# Substitutions in a minibinder against Josephin-1

The target was Josephin-1 from Bos taurus.

Target sequence: MSCVPWKGDKVKSESLELPQAAPPQIYHEKQRRELCALHALNNVFQDSNAFTRETLQEIFQRLSPNTMVTPHKKSMLGNGNYDVNVIMAALQTKGYEAVWWDKRRDVGAIALTNVMGFIMNLPSSLCWGPLKLPLKRQHWICVREVGGAYYNLDSKLKMPEWIGGKSELRKFLKHHLRGKNCELLLVVPEEVEAHQSWRADV

Starting binder sequence: MSMDELDQLARRKLRELIYSELDDPERARFLFRVMMYEFRKGYVTEEELEEILEIAKELAEIIREN

A model of the two together, with the target as the first chain:
């Protein structure tokens, strides 16, 4: 995955000339969590109108009033990423559930035929040309089957990235779950969660 | 107790607690899923399950009052 150029620092030296205008230095406050999570949700439903920032906020307030200031007890998602709670709330309104996958288990145990799609939280390194910046961000992505093949629908990509069939998907998942601070949510119909049929090894 | 047995115990206890505290089934289902997520991520003992149950009860009380 290639780095995205970004320059979010004040240039100390006044000697930098502008014979070729560089993009403005952008100090970017931590992204609101629902921005990339919103894209992952709409991508998993293949519907740009499935959710908006406003409807996500309304859904969470309705399902869990006055708990928005209560943090996750253990957050591996970081403060700059969308809250898992909002994702779970959104999925519930569509008759789906998010199931956290214990990455200590072999991804071969996922019952792929019962899973509608995947939402992953992955670390994202910032790059500036060939430089990899020391800043780390978390990013929500969507992976799902479209037209008989699995695709990485990460909203940071210029276009969907073809993954392949089920075997290639399992390799993709295993690869991306090796890192620290990586999470996988299985998006399943409510009945699949109720019967715990998202696992093949039970 | 195996990991799967502890998971099933947590699932049963959280469902029993949350649905006894909340009348709204949509809100109860949501809180149950959130608490199961937190449990699966970070808790491996029956003592830690008791901690999650206390948090779930506190959150249910906040939700019920609003």
């Amino acid at each position: 995955m290639s780095c995205v150029p970004w320059k979010g620092d004040k240039v100390k030296s006044e000697s930098l000339e502008l014979p070729q205008a560089a993009p403005p230095q952008i100090y970017h406050e931590k992204q609101r969590r629902e921005l990339c999570a919103l894209h992952a949700l709409n991508n998993v439903f293949q519907d740009s109108n499935a959710f908006t920032r406003e409807t996500l906020q309304e859904i969470f307030q309705r399902l869990s009033p006055n708990t928005m200031v209560t943090p996750h007890k253990k957050s591996m998602l970081g403060n700059g990423n969308y809250d898992v709670n909002v994702i779970m709330a959104a999925l519930q309104t569509k008759g789906y559930e998010a199931v956290w996958w214990d990455k200590r288990r072999d991804v071969g145990a996922i019952a792929l035929t019962n899973v509608m799609g995947f939402i992953m939280n992955l670390p994202s390194s910032l790059c500036w040309g060939p430089l990899k910046l020391p800043l780390k961000r978390q990013h929500w992505i969507c992976v799902r089957e479209v037209g008989g093949a699995y695709y990485n629908l990460d909203s940071k990509l210029k276009m969907p990235e073809w993954i392949g069939g089920k075997s290639e998907l399992r390799k993709f998942l295993k690869h991306h779950l090796r890192g620290k601070n990586c999470e996988l949510l299985l998006v399943v119909p409510e009945e699949v969660e109720a019967h715990q049929s998202w696992r093949a090894d039970v | 107790m195996s990991m799967d047995e502890l998971d099933q115990l947590a699932r049963r206890k959280l469902r029993e607690l949350i649905y006894s505290e909340l009348d709204d089934p949509e809100r109860a289902r949501f809180l149950f899923r959130v608490m199961m997520y937190e449990f699966r991520k970070g808790y491996v003992t029956e003592e830690e399950l008791e901690e999650i149950l206390e948090i779930a009860k506190e959150l249910a009380e906040i939700i019920r009052e609003n």

All structures and outcomes below were predicted by computation, and none was confirmed by experiment.

## Step 1: R27Q and F30T

With R27Q and F30T in binder helix 2, predicted binding was far weaker. F30 had lain against target F60, L63, S64, N85, M88 and A89, while R27 had hydrogen-bonded to the backbone of target R62. The variant had no reliable placement. Threonine was probably too small for that largely hydrophobic patch, although neither substitution was tested alone. The starting sequence remained the working design.

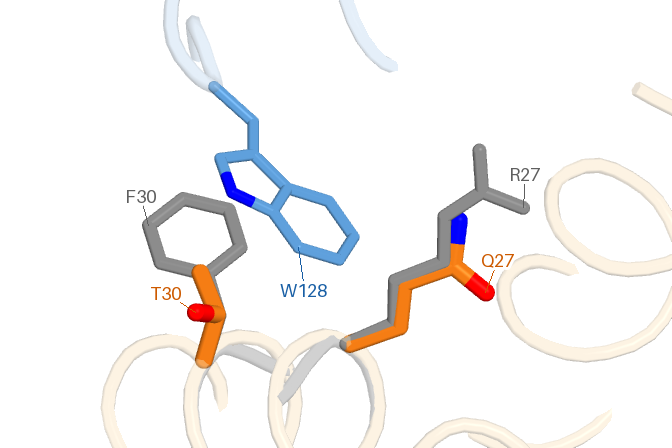
R27Q and F30T near target W128, with the previous binder overlaid on the new pose, old side chains in gray, new ones in orange and target residues in blue. Each close-up shows one of several predicted models, with close polar atoms joined by dashes; the text counts only contacts that most of the models share.

## Step 2: R40G and G42N

Pairing R40G with G42N made the modelled interaction much weaker, and both were dropped. Near the end of helix 2, R40 had rested on target W100 and hydrogen-bonded to target Q196, whereas G42 had no stable contact. The variant could not be placed with confidence, leaving the cause unresolved.

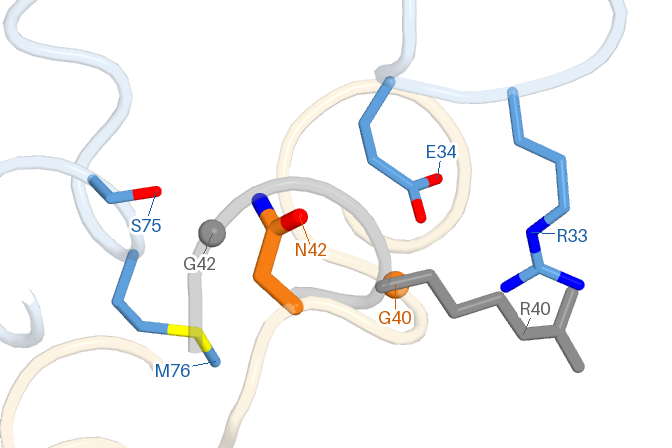
R40G and G42N with target R33, E34, S75 and M76, the previous binder overlaid on the new pose.

## Step 3: M3F

Computed binding went down with M3F in helix 1, so the working design was unchanged. Both side chains only grazed target D102 and R104, with phenylalanine also brushing R105. Elsewhere, despite some new contacts, binder R29 and R33 lost salt bridges to target E97 and E193, respectively, suggesting an indirect cost.

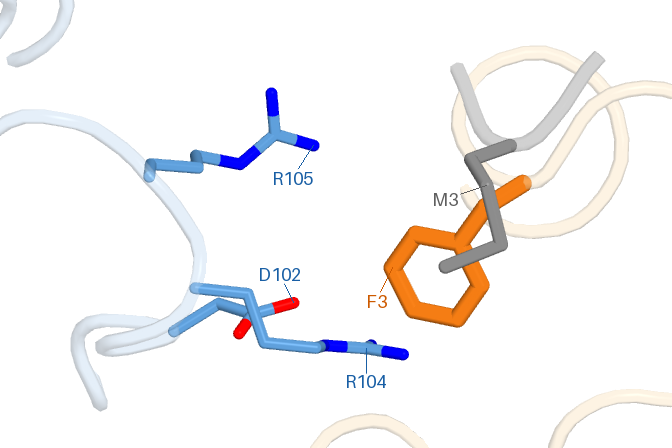
M3F beside target D102, R104 and R105.

## Step 4: I63F

I63F in helix 3 strengthened the modelled interaction and entered the working design. Isoleucine had touched target P65, and phenylalanine reached S64 and M68 as well. Binder I55 and L59 gained packing against target M76 and L77, and binder E58 hydrogen-bonded to target H72. The larger ring may have helped seat the whole helix.

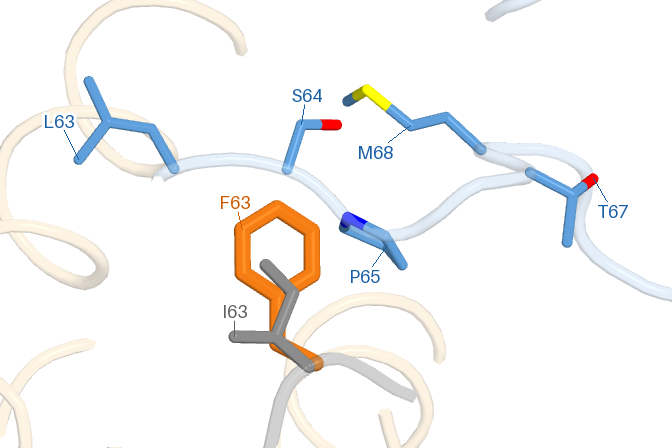
I63F with target L63, S64, P65, T67 and M68.

## Step 5: D4Y and R29V

After D4Y and R29V, computed binding fell sharply, and neither was kept. D4 in helix 1 had formed salt bridges with target R105 and R199, and R29 in helix 2 with target E97 and E190. The neutral replacements held no lasting contacts, and the binder sat differently. Losing both sets of charge pairs at once was a plausible cause.

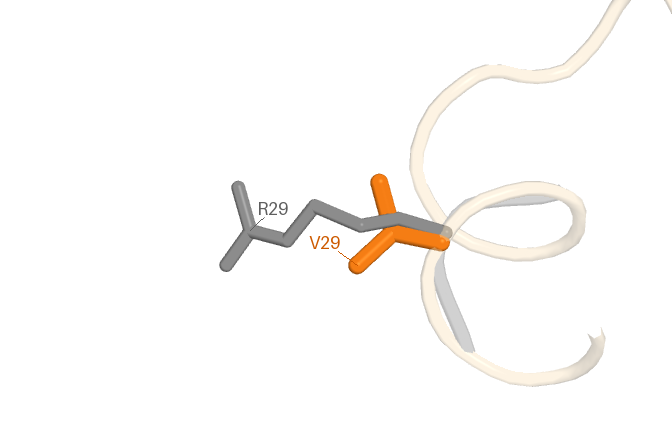
R29V, with the previous binder superimposed on the new pose and no target residue close enough to draw.

## Step 6: M3F and G42N

Together, M3F and G42N gave slightly stronger predicted binding, and both were carried forward. Binder position 3 still only skimmed target D102, R104 and R105, and position 42 still had no regular partner, so the contacts did not explain the gain. The contrast with step 3 could have reflected either G42N or the presence of F63.

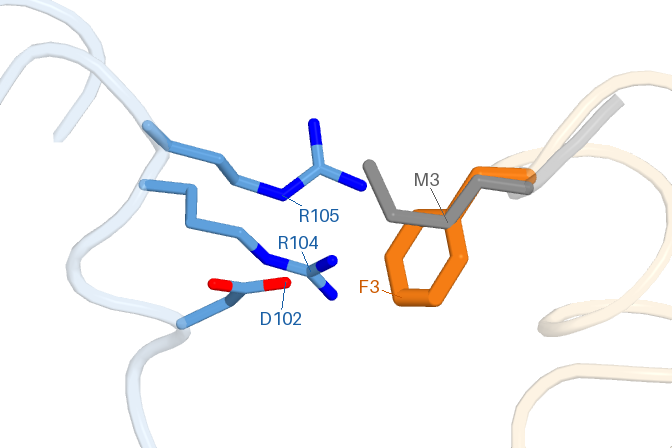
M3F next to target D102, R104 and R105.

## Step 7: D23E and E65R

D23E and E65R left computed binding essentially unchanged and were not adopted. Neither position, one in a binder loop and the other in helix 3, consistently engaged the target before or after, which probably explained why even a charge reversal was tolerated.

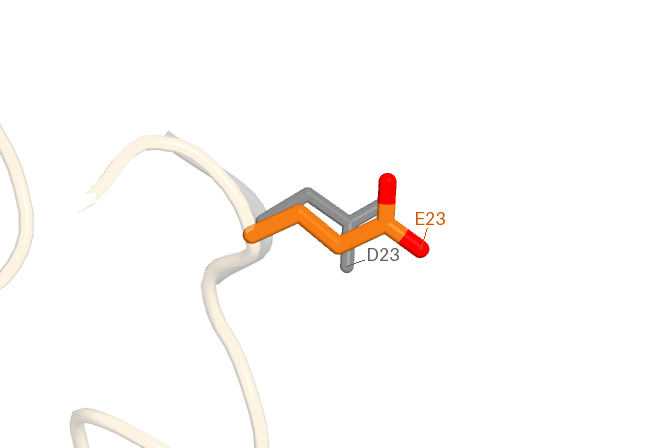
D23E, with no target residue near enough to show.

## Step 8: I52V

Predicted binding stayed about level with I52V in helix 3, and the working design kept isoleucine. The shorter valine gave up a marginal contact with target M76 that had apparently contributed little.

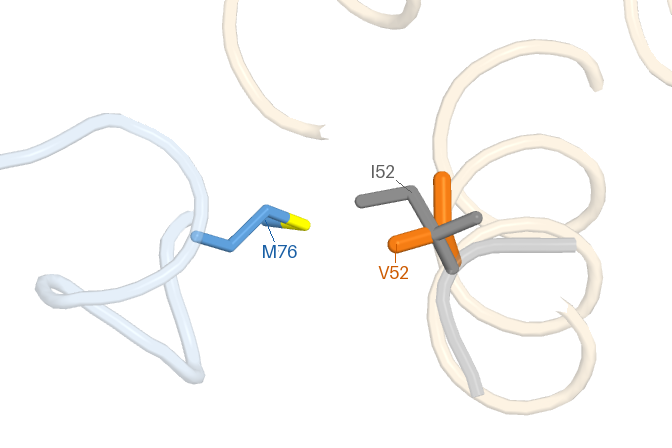
I52V and target M76.

## Step 9: R33I and F63I

The modelled interaction became far weaker with R33I and F63I, and the pair was discarded. R33 in helix 2 had formed salt bridges with target E97 and E193, which isoleucine could not supply. F63I reversed step 4, removing the ring that lay against target S64, P65 and M68. No dependable pose emerged, and either loss may have contributed.

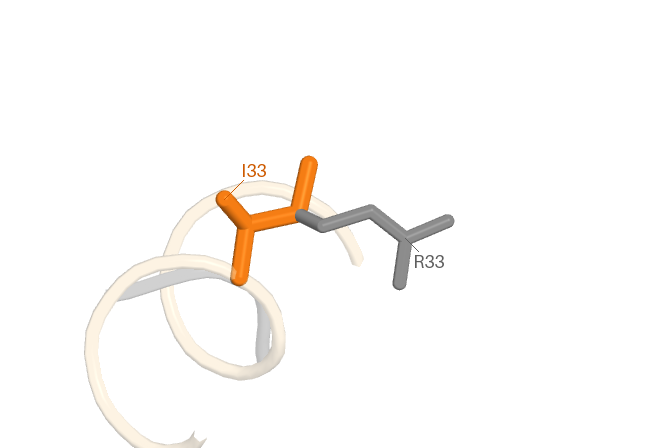
R33I, with the previous binder laid over the new pose and no target residue within drawing range.

## Step 10: R33Q and R40G

Combining R33Q with R40G sent computed binding steeply down, so the working design stood. The pair removed the charge facing target E97 and E193 along with the side chain that met target W100 and Q196. The binder's position became uncertain, and the two effects could not be separated.

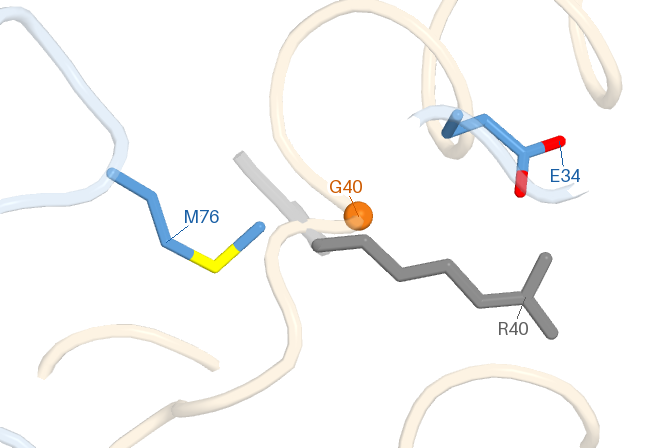
R40G with target E34 and M76, the previous binder superimposed on the new pose.

## Step 11: R29H and Y37W

Predicted binding was weaker with R29H and Y37W, both in helix 2, and neither was retained. H29 lost the salt bridge to target E190 but hydrogen-bonded to E97. W37 preserved the packing against target V84, M88, W100 and L185 but, lacking tyrosine's hydroxyl, lost the hydrogen bond to E183. Binder K41 also stopped packing against target W100 and E183, so a poorer fit around E183 may have contributed.

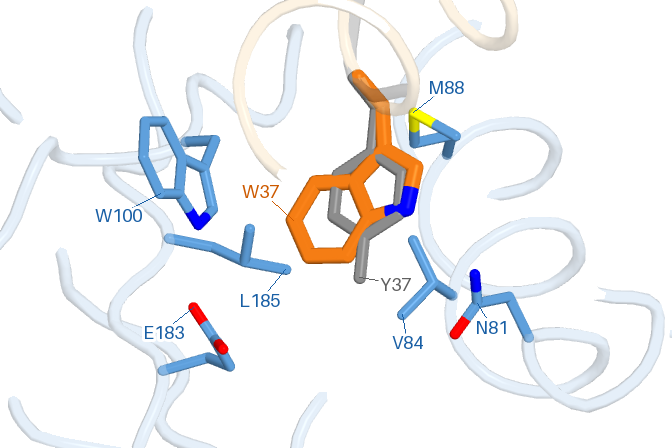
Y37W among target N81, V84, M88, W100, E183 and L185.

## Step 12: R27M and E58H

R27M and E58H weakened the modelled interaction and were set aside. M27 lay against target L63 and P65 but could not reproduce arginine's hydrogen bonds to the backbone of target R62 and L63. In helix 3, H58 exchanged a hydrogen bond with target H72 for packing against M76. The new packing seemingly did not repay the lost polar contacts.

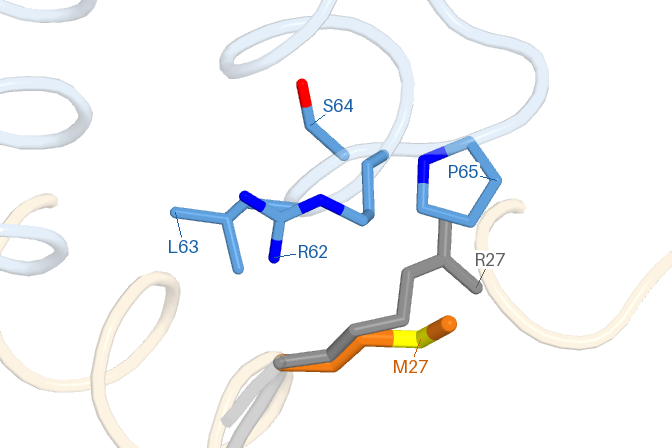
R27M beside target R62, L63, S64 and P65.

## Step 13: R40G and K41R

With R40G and K41R, predicted binding was much weaker, and the working design stayed as it was. Binder R40 and K41 had both leaned on target W100, and K41 had formed a salt bridge with target E183. Although position 41 kept its charge, no convincing pose was found, and the loss could not be assigned to either substitution.

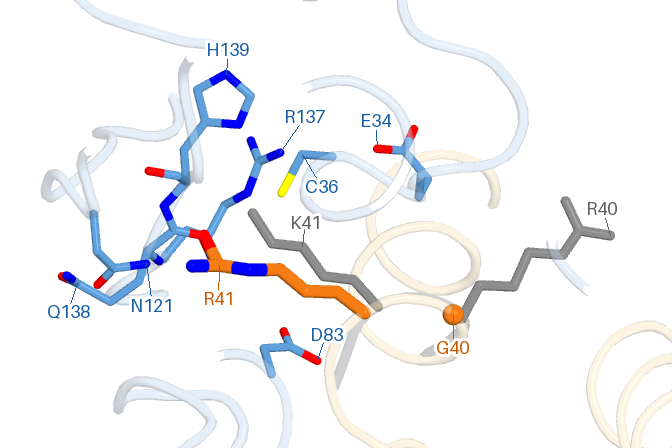
R40G and K41R with target E34, C36, D83, N121, R137, Q138 and H139, the previous binder overlaid on the new pose.

## Step 14: R29T and F63Y

R29T with F63Y made little difference to computed binding, and the pair was not taken forward. T29 still touched target Q92 but lost the salt bridge to E190, which binder R33 picked up, perhaps in compensation. Y63 kept an aromatic ring against target P65 and M68 and added a hydrogen bond to the backbone of target L63.

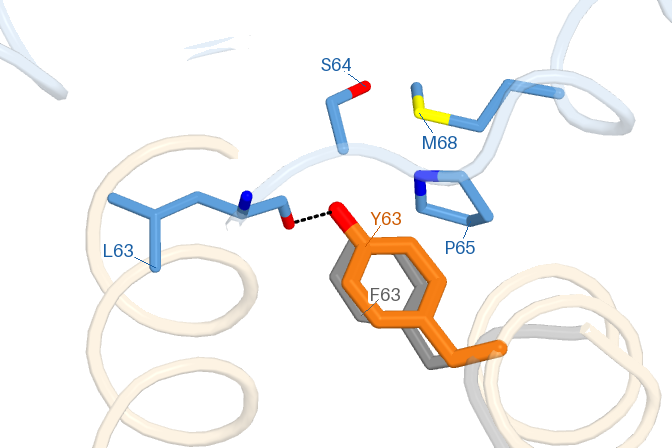
F63Y with target L63, S64, P65 and M68.

## Step 15: R40G and Y43H

Computed binding went up with R40G and Y43H, and both joined the working design. G40 retained only a faint contact with target W100 and lost the hydrogen bond to target Q196, which bonded to binder Q8 instead. In the following loop, Y43 had grazed target M76, whereas H43 packed against target R104. Every earlier pair containing R40G had fared badly, so its effect probably depended on the accompanying substitution.

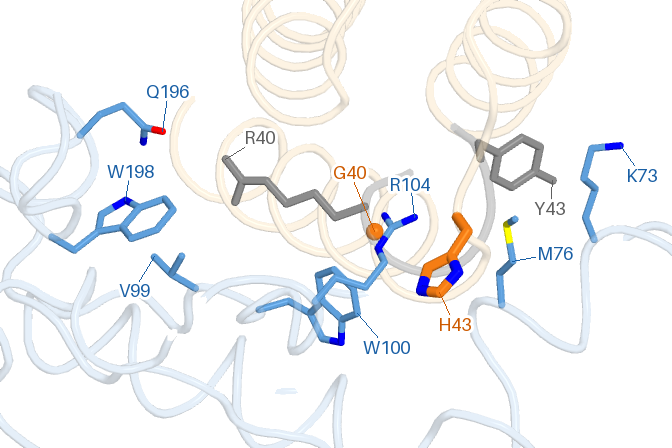
R40G and Y43H with target K73, M76, V99, W100, R104, Q196 and W198.

## Step 16: E26D and H43T

The modelled interaction held roughly steady after E26D and H43T, which were not kept. The shorter D26 in helix 2 lost the salt bridge to target R62 and the packing against L63, but its backbone still bonded to target Q92. T43 no longer reached target R104. These lost contacts thus appeared dispensable, which cast doubt on R104 packing as the sole explanation for step 15.

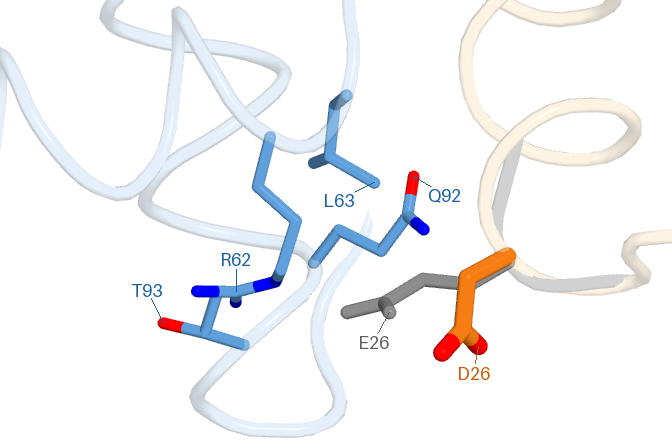
E26D near target R62, L63, Q92 and T93.

## Step 17: K41I

K41I alone made predicted binding far weaker, and lysine was retained. K41 had packed against target E183 and formed a salt bridge with it, and with isoleucine the binder had no trustworthy placement. This site probably needed a flexible, positively charged side chain, although step 13 suggested that charge alone might not suffice.

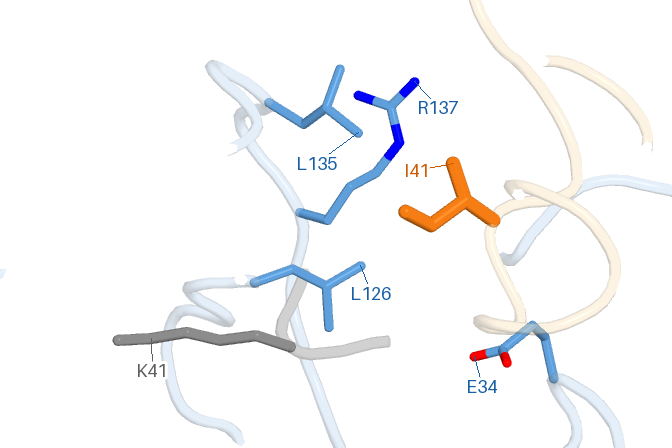
K41I with target E34, L126, L135 and R137, the previous binder laid over the new pose.

## Step 18: R33N and E38Q

R33N and E38Q in helix 2 left predicted binding about the same, and the working design did not change. N33 replaced the salt bridges to target E97 and E193 with a hydrogen bond to E97. Binder R15 formed a new salt bridge to target E193, possibly offsetting the loss. Q38 preserved the contacts with target M76 and N81, which evidently required no charge.

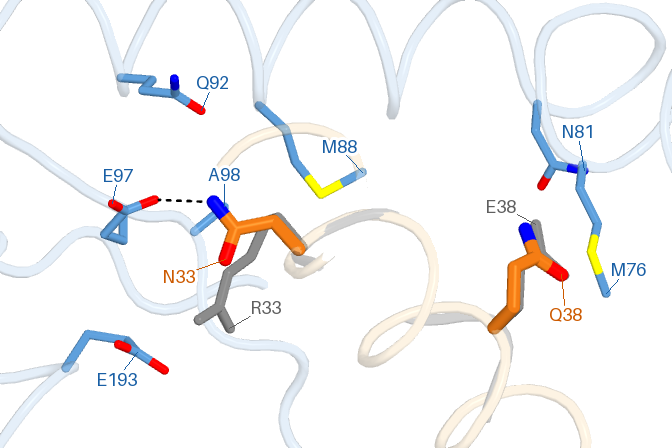
R33N and E38Q with target M76, N81, M88, Q92, E97, A98 and E193.

## The final design and what the predictions favored

The best design overall came from step 15 and carried M3F, R40G, G42N, Y43H and I63F. Its predicted binding was far stronger than that of the starting design, and its interface was modelled with confidence.

Final binder sequence: MSFDELDQLARRKLRELIYSELDDPERARFLFRVMMYEFGKNHVTEEELEEILEIAKELAEIFREN

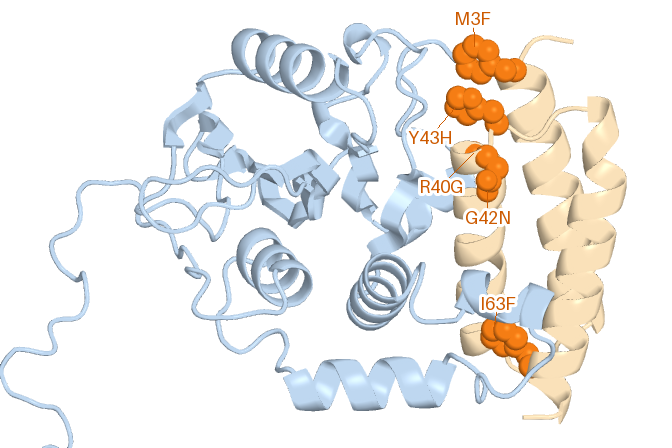
The final complex, with the target in pale blue, the binder in pale orange and side chains that differ from the start as orange spheres.

The predictions favored an interface centred on binder helix 2, with aromatic residues on the target's hydrophobic patches: F30 against target F60, L63 and A89, and Y37 against target V84, M88, W100 and L185. Hydrogen-bond donors also appeared useful, with Y37 reaching target E183 and R27 reaching the backbone of target R62 and L63. All of this evidence came from paired substitutions. Single substitutions gave firmer support for lysine at binder position 41, opposite target E183, and for an aromatic ring at binder position 63, against target P65.

Complementary charges surrounded this core, with binder D4 facing target R105 and R199, and binder R29 and R33 facing target E97, E190 and E193. Small polar residues were tolerated at position 29 or 33 in variants where another arginine took over a salt bridge. Binder positions 23, 26, 38, 52 and 65 accepted the substitutions tried.

The predictions argued most directly against a hydrophobic replacement for binder K41. They also disfavored variants that shrank F30, placed aliphatic residues at position 29 or 33, or gave up the hydrogen bonds of R27 or Y37. Glycine at position 40 called for caution, having fared well only alongside histidine or threonine at position 43.